Q: Which surface does this 90-residue minibinder cover on its target, the endoribonuclease YbeY from Chloroflexota?

The target sequence is: MSAYSIHLNVRRAYRPLVPSKRLKRAISQTLAAHQVRHGAALTLIVTDDQTVQQLNRAHRGVDAPTDILSFPSEPFSEELAQEMLAVAEQAGALSPEIGAELQPYLGDLIIALPYTQRHAAELGHSLEDELVLLVIHGTLHLLGYDHDNAENQARMWQKQTELLTALGITKLKIPHFPLGESHEGTAD

The starting binder is: MRRRRKRKRRDYPNDFEFDSDRIISRQIRRELVEAIGIEIIALQRELDEIERRGGPGAAEAAAFVRNQIAALFELVLDVKAEYDFDLDDD

The two are predicted to dock like this:
Amino acid sequence: MSAYSIHLNVRRAYRPLVPSKRLKRAISQTLAAHQVRHGAALTLIVTDDQTVQQLNRAHRGVDAPTDILSFPSEPFSEELAQEMLAVAEQAGALSPEIGAELQPYLGDLIIALPYTQRHAAELGHSLEDELVLLVIHGTLHLLGYDHDNAENQARMWQKQTELLTALGITKLKIPHFPLGESHEGTAD
Amino acid sequence: MRRRRKRKRRDYPNDFEFDSDRIISRQIRRELVEAIGIEIIALQRELDEIERRGGPGAAEAAAFVRNQIAALFELVLDVKAEYDFDLDDD
């Protein structure tokens, strides 16, 4: 848990429905499975359908509801972060605040909770398990995975299955995100 | 608002106040920190060159560049404080 900085922001009305510790664990395990450097950060936001739809329109050109959006940050270069840490240490400027700000920032994940709740019900999934799937899926997108073609989809699905299984979740339908369907916008 | 700026738990008089502008603002601040970092590295390289060359005025030039580097690290903290403000303002 403390190896990564996962900033969770949940709309108040939804907090009783969101298993925050479980979601942070799923994200952390996804990052650790990819050997992401400790201190890497991301933000997970859980909000309403309207907010997600507005973001989808504004940033993806798609005016449609969706369950999750991923906004990959341009990587704060691992090389740049290491150079800056070395300079800060040499200059006597290193502090916990500076160290935290120099860590890689992976991006933002934004979940539409009411949409997710309805979609989970349609699929026969519990909301809690669906949220775990979504944060794994979104985190993989922040790490460069995609499902824009069959090969990429198979690779992403295999990793999702491995991570879900490690978390004890085995009842979800594996092709939850079909080829050509994307929470980041249109498929080719 | 008029409150002092502290590291604090969230104190919302209304509930959750997230919108798309906060996502964009967060990204802009991350990009600004990256740009500051690039400048810090460039200045450190300049400092190393000044110190390697030496000669008349090198000590004064090096001190000037060191002060610029220190100021940029303080700016990183200022940008971070503004970011925390957007998330945790009382």

A: It covers exposed strands carrying the target's Ile45 and Asp108, the helix with Leu55 and His59, a loop at Phe76, and a largely helical stretch from Glu83 to Glu101. The binder's first helix spans most of this surface, while its second lies against that last stretch. All structures and binding changes here are computed, not measured. Each mutant is made from and compared with the reference, the best design so far.

Q: What happens with leucine in place of the binder's Ile23?

A: The substitution is predicted to be neutral, so the starting design remains the reference. This first-helix side chain moves from the target's Asp108 to Phe71 as the binder shifts position. The two similarly sized hydrophobic residues seem to serve equally well.

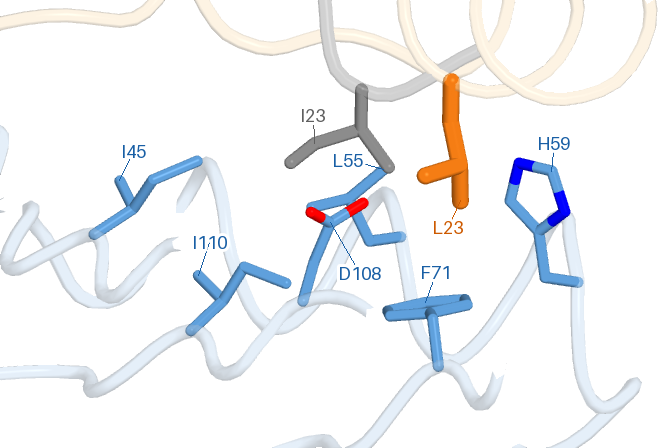
Leucine (orange) in place of Ile23 (gray), with target residues including Phe71 and Asp108 in blue. The close-ups each come from a single predicted structure, whose polar contacts are dashed; the text goes by what most predictions agree on, which may be fewer bonds.

Q: What about tyrosine in place of Arg22, together with phenylalanine in place of Tyr83?

A: Predicted affinity increases greatly, and this mutant becomes the reference. In the first helix, Arg22 has no lasting partner, whereas tyrosine grazes the target's Thr43, Tyr105 and Asp108. Loop position 83 makes no steady contact either way. The binder resettles, gaining hydrogen bonds from its Ser20 and Arg26 to the target's His59 and Ser73, respectively. That new seating may explain the gain, but this pairing cannot assign it to either substitution.

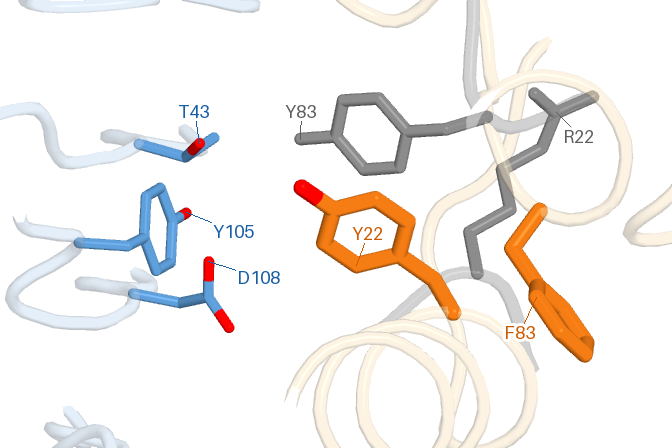
Tyrosine in place of Arg22 and phenylalanine in place of Tyr83, with the target's Thr43, Tyr105 and Asp108.

Q: And glutamate in place of Asp88, with leucine in place of Asp89?

A: Predicted affinity holds steady, and neither is kept. In the binder's tail, position 88 trades a hydrogen bond to the target's His7 for a glancing contact with Asn9. Position 89 trades a salt bridge to the target's Arg15 for packing against His7. These exchanges may cancel, or the tail may matter little.

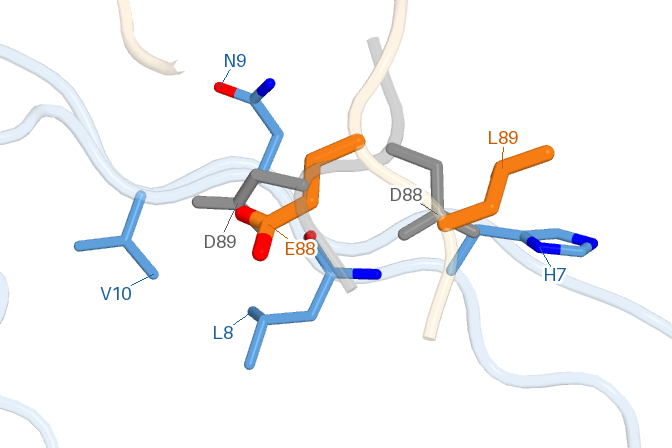
Glutamate in place of Asp88 and leucine in place of Asp89 near the target's His7 and Asn9, with the old binder overlaid on the new pose.

Q: How does valine in place of Ile40 fare?

A: It is predicted to be harmless, though the reference keeps isoleucine. Both residues rest against the target's Val87 from the first helix, so the extra methyl group appears dispensable.

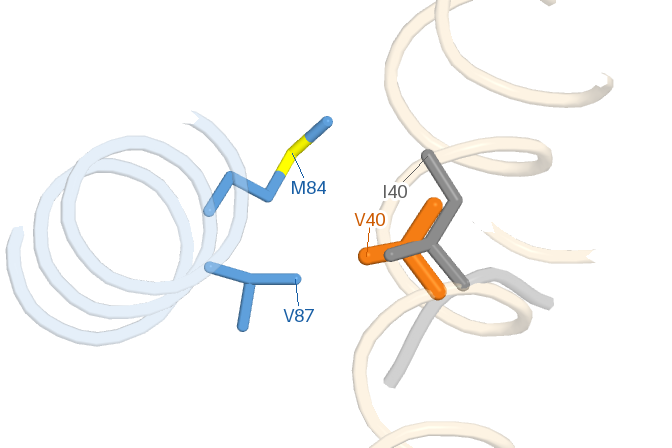
Valine in place of Ile40, beside the target's Met84 and Val87.

Q: What does isoleucine in place of Lys80 do?

A: It brings a predicted gain and is carried into the new reference. Lysine on the second helix lies against the target's Glu101, while isoleucine lies against both Glu97 and Glu101. Glutamate has a nonpolar stem beneath its charge, which a compact hydrophobic side chain may cover better than a flexible lysine. Contacts also rearrange elsewhere, with the binder's Ile38 reaching the target's Leu80, so the cause need not be entirely local.

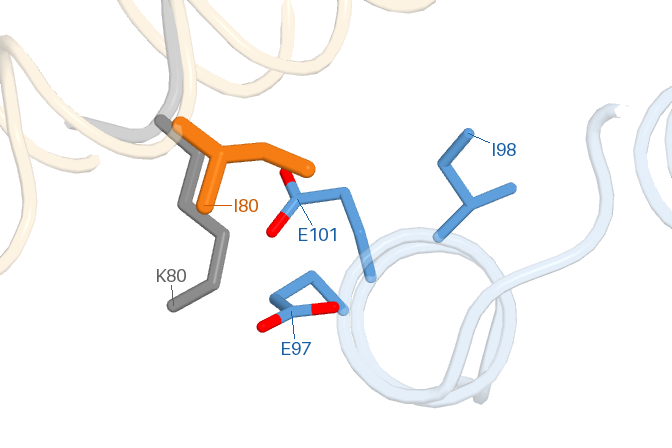
Isoleucine in place of Lys80, with the target's Glu97, Ile98 and Glu101.

Q: What comes of glutamine in place of Arg9?

A: There is no appreciable predicted change, and arginine stays. Neither residue holds a steady contact with the target from this binder loop.

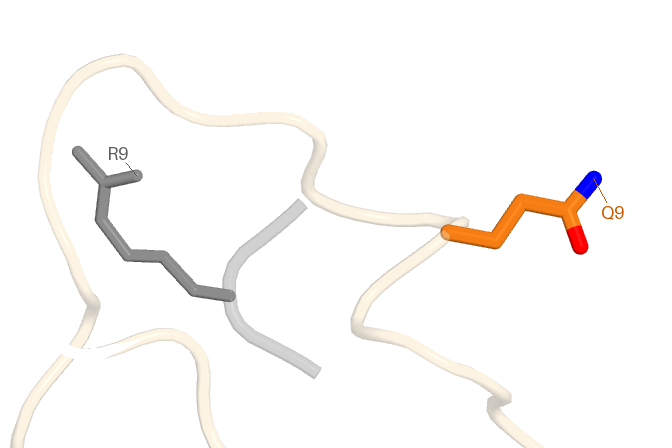
Glutamine in place of Arg9, with the old binder overlaid on the new pose and no target residue near enough to draw.

Q: What about phenylalanine in place of Gly37?

A: This is predicted to be neutral and is not retained. Glycine in the first helix only brushes the target's Leu80 and Met84, while the ring reaches Met84, Val87 and Leu102. However, the binder's Val33, Ile38 and Ile41 each lose a contact, so the added bulk may just redistribute the packing.

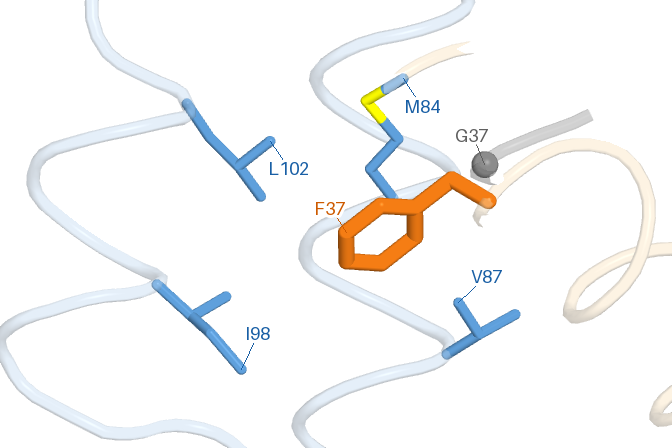
Phenylalanine in place of Gly37, among the target's Met84, Val87, Ile98 and Leu102.

Q: And phenylalanine in place of Leu77?

A: Predicted affinity is about the same, so leucine remains. This second-helix position switches from the target's Ile98 to Glu97. Meanwhile Ile98 loses the binder's Phe73 and gains its Ile80, which may compensate.

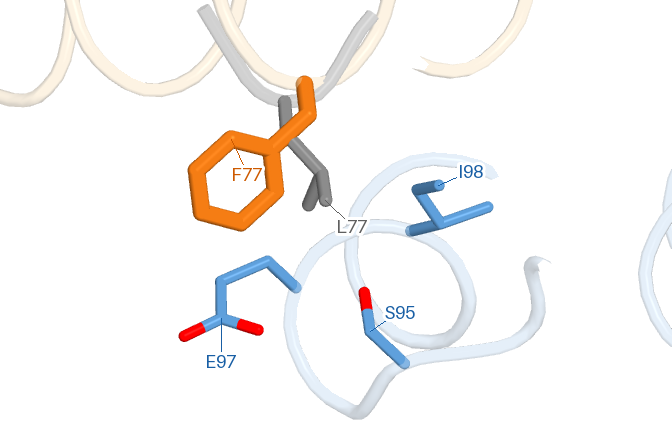
Phenylalanine in place of Leu77, near the target's Ser95, Glu97 and Ile98.

Q: How does valine in place of Ile38 compare?

A: Neither a gain nor a loss is predicted, and the reference stands. Isoleucine in the first helix sits against the target's Leu80, which the shorter valine scarcely reaches. That contact seems to contribute little.

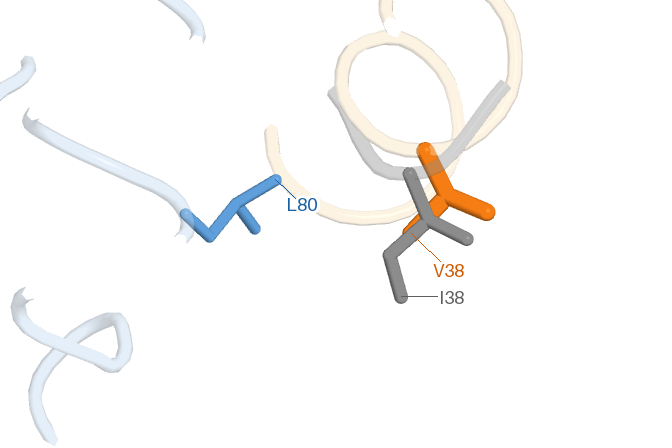
Valine in place of Ile38, next to the target's Leu80.

Q: What happens with tyrosine in place of Arg26?

A: Predicted affinity decreases, so arginine is kept. From the first helix, it lies along the target's Tyr105, hydrogen-bonds to it and forms a salt bridge with Asp108. Tyrosine preserves only the packing against Tyr105, and the binder's Ser20 also loses packing with the target's His59. The likely cost is the polar pairing, since an uncharged ring cannot form the salt bridge.

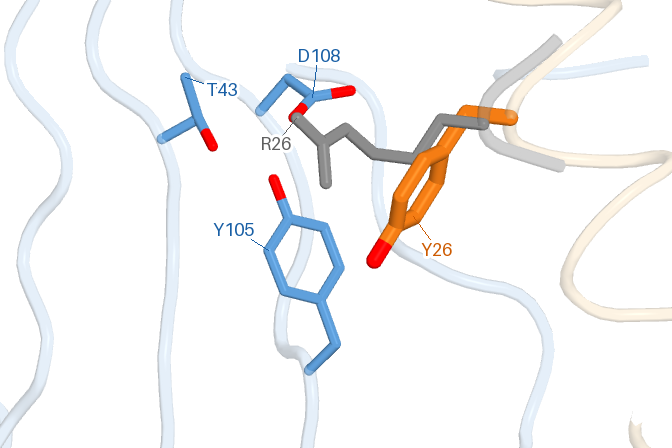
Tyrosine in place of Arg26, with the target's Thr43, Tyr105 and Asp108.

Q: What about phenylalanine in place of Asp19?

A: This substitution is predicted to be beneficial, and the mutant becomes the reference. Aspartate, early in the first helix, hardly meets the target's Leu55, whereas phenylalanine settles against Asn9 and Ile45 on the target's strands. A broad ring plausibly covers this patch better than a short, charged group. Nearby, the binder's Asp15 gains a hydrogen bond to the target's Thr47, although its Arg26 loses the one to Tyr105.

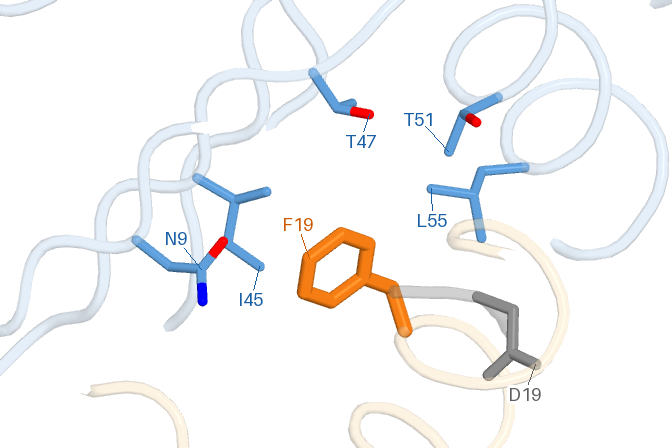
Phenylalanine in place of Asp19, with target residues including Asn9, Ile45 and Leu55.

Q: And alanine in place of Leu77, with tyrosine in place of Phe83?

A: Together they are predicted to be harmless, but are not adopted. Alanine gives up leucine's contact with the target's Ile98, which the binder's Ile80 picks up. Position 83 still has no steady partner. This hints that Tyr22 matters more in the earlier pair, although neither mutant isolates it.

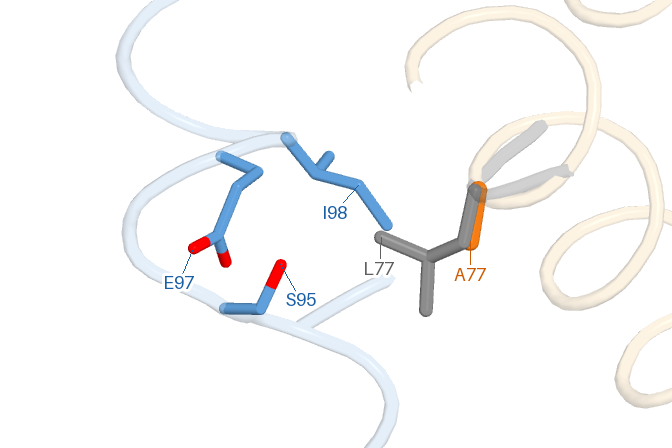
Alanine in place of Leu77, near the target's Ser95, Glu97 and Ile98.

Q: What does asparagine in place of Phe16 do?

A: It leaves predicted affinity essentially unchanged, and phenylalanine stays. Near the start of the first helix, the ring covers the target's Gln54, Leu55 and Ala58. Asparagine meets Thr51 and Gln54 instead, and its hydrogen bond to Gln54 may offset the lost packing.

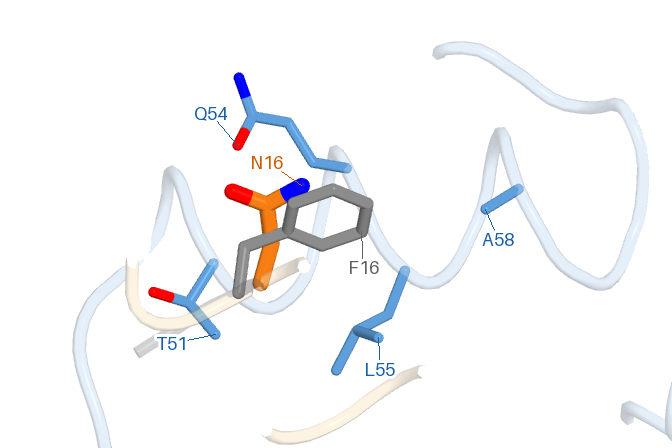
Asparagine in place of Phe16, with the target's Thr51, Gln54, Leu55 and Ala58.

Q: And valine in place of Phe16?

A: It too is predicted to be neutral and is not kept. Valine touches the target's Thr51 and Gln54 without that hydrogen bond, so neither the bond nor a ring seems necessary. In both mutants, the binder's Phe19 takes over the contact with the target's Leu55.

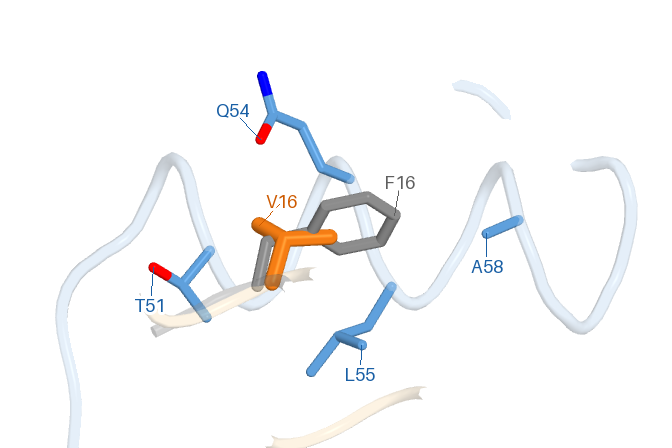
Valine in place of Phe16, with the target's Thr51, Gln54, Leu55 and Ala58.

Q: How about valine in place of Ile24, plus aspartate in place of Leu77?

A: Predicted binding stays level, leaving the reference as it is. In the first helix, position 24 exchanges the target's His59 for Asp188 at the end of the target chain. Aspartate at 77 still meets the target's Ile98, now joined by the binder's Val76 and Ile80. Their help may explain why a charge is tolerated here.

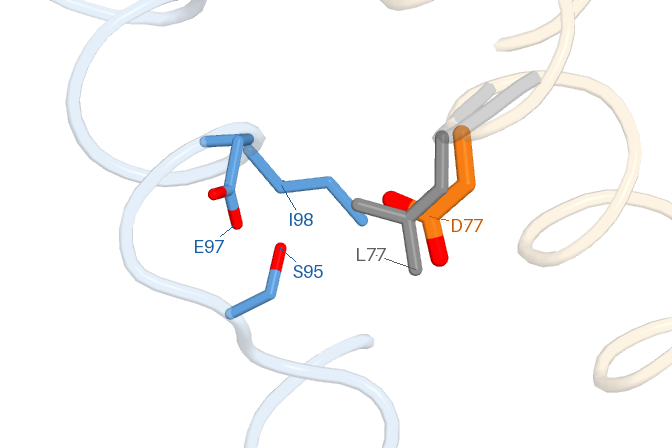
Aspartate in place of Leu77, near the target's Ser95, Glu97 and Ile98.

Q: What comes of glutamate in place of Phe19?

A: The predicted effect is negligible, and phenylalanine is retained. Glutamate keeps the contact with the target's Ile45 and swaps Asn9 for Leu55. So the predicted gain over aspartate probably reflects reach more than aromatic character or removal of charge, since both longer side chains get to Ile45.

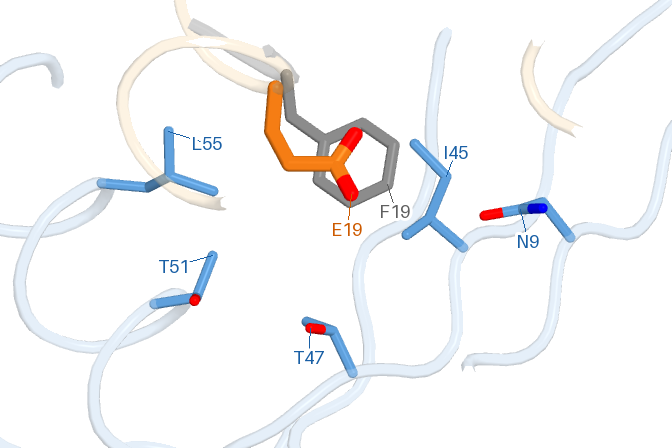
Glutamate in place of Phe19, with target residues including Asn9, Ile45 and Leu55.

Q: How does alanine in place of Val33 fare?

A: It gives a predicted loss, so valine stays. Midway along the first helix, valine sits against the target's Phe76 and Glu101, while alanine touches Pro75 and Phe76. The binder shifts, its Tyr22 losing a hydrogen bond to the target's Thr43 and its Arg29 losing packing against Glu101. Alanine may be too small to keep the helix seated.

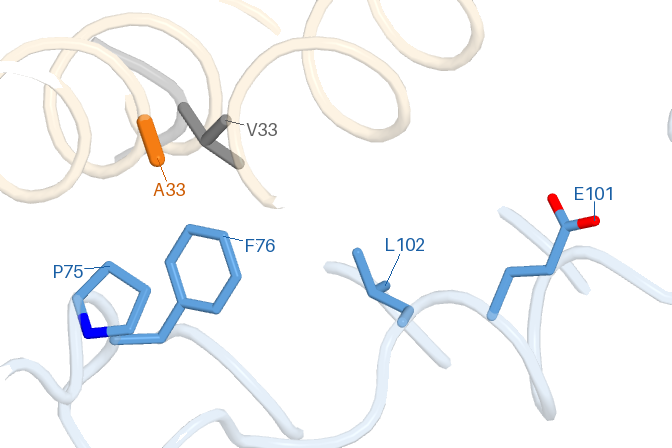
Alanine in place of Val33, among the target's Pro75, Phe76, Glu101 and Leu102.

Q: And arginine in place of Val33?

A: That is predicted to be strongly deleterious, and the reference is unchanged. Arginine keeps both of valine's partners and adds a salt bridge and a hydrogen bond to the target's Glu101, the latter through that residue's backbone. Elsewhere, though, the binder's Arg45 loses its salt bridge with the target's Glu83, and its Ile41 leaves the target's Leu80. Given the alanine result, this site seems to need a close fit in size that extra polar bonds cannot replace.

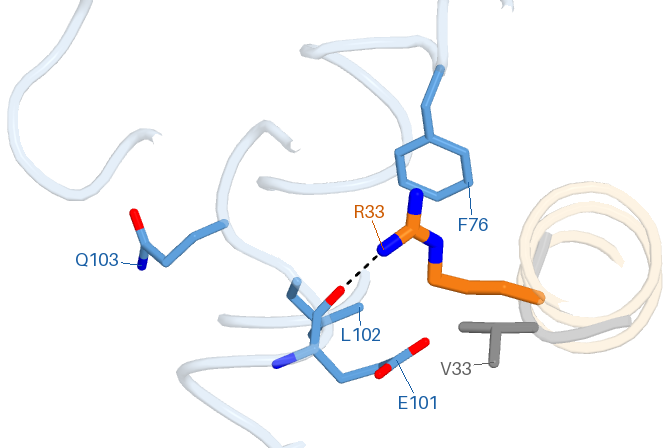
Arginine in place of Val33, among the target's Phe76, Glu101, Leu102 and Gln103.

Q: Which design comes out best overall?

A: It has phenylalanine in place of Asp19, tyrosine in place of Arg22, isoleucine in place of Lys80 and phenylalanine in place of Tyr83. Its predicted affinity is far above that of the start, and its interface is modelled with confidence.

Its sequence is: MRRRRKRKRRDYPNDFEFFSDYIISRQIRRELVEAIGIEIIALQRELDEIERRGGPGAAEAAAFVRNQIAALFELVLDVIAEFDFDLDDD

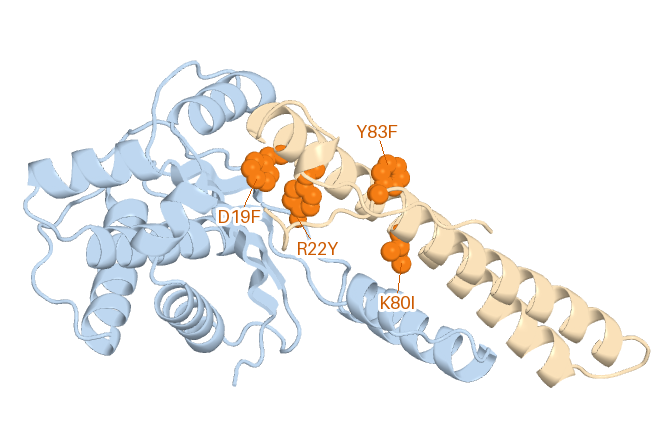
The whole final complex, with the target in pale blue, the binder in pale orange and side chains that differ from the start as orange spheres.

Q: What does this target want from a binder?

A: Along the first helix, the predictions favor a side chain at 19 long enough to reach the target's Ile45, arginine at 26 to pair with its Asp108, and a compact hydrophobic valine at 33 against its Phe76 and Glu101. They probably also favor tyrosine at 22, which in the final model hydrogen-bonds to the target's Thr43, Tyr105 and Asp108. On the second helix, they prefer isoleucine to lysine at 80, despite the acidic surface opposite.

Binder positions 16 and 77 accept varied chemistry, and extra bulk at 37 brings no predicted benefit. The predictions argue against trading the charge at 26 for tyrosine, shrinking 33 to alanine and, above all, putting a long, charged arginine at 33.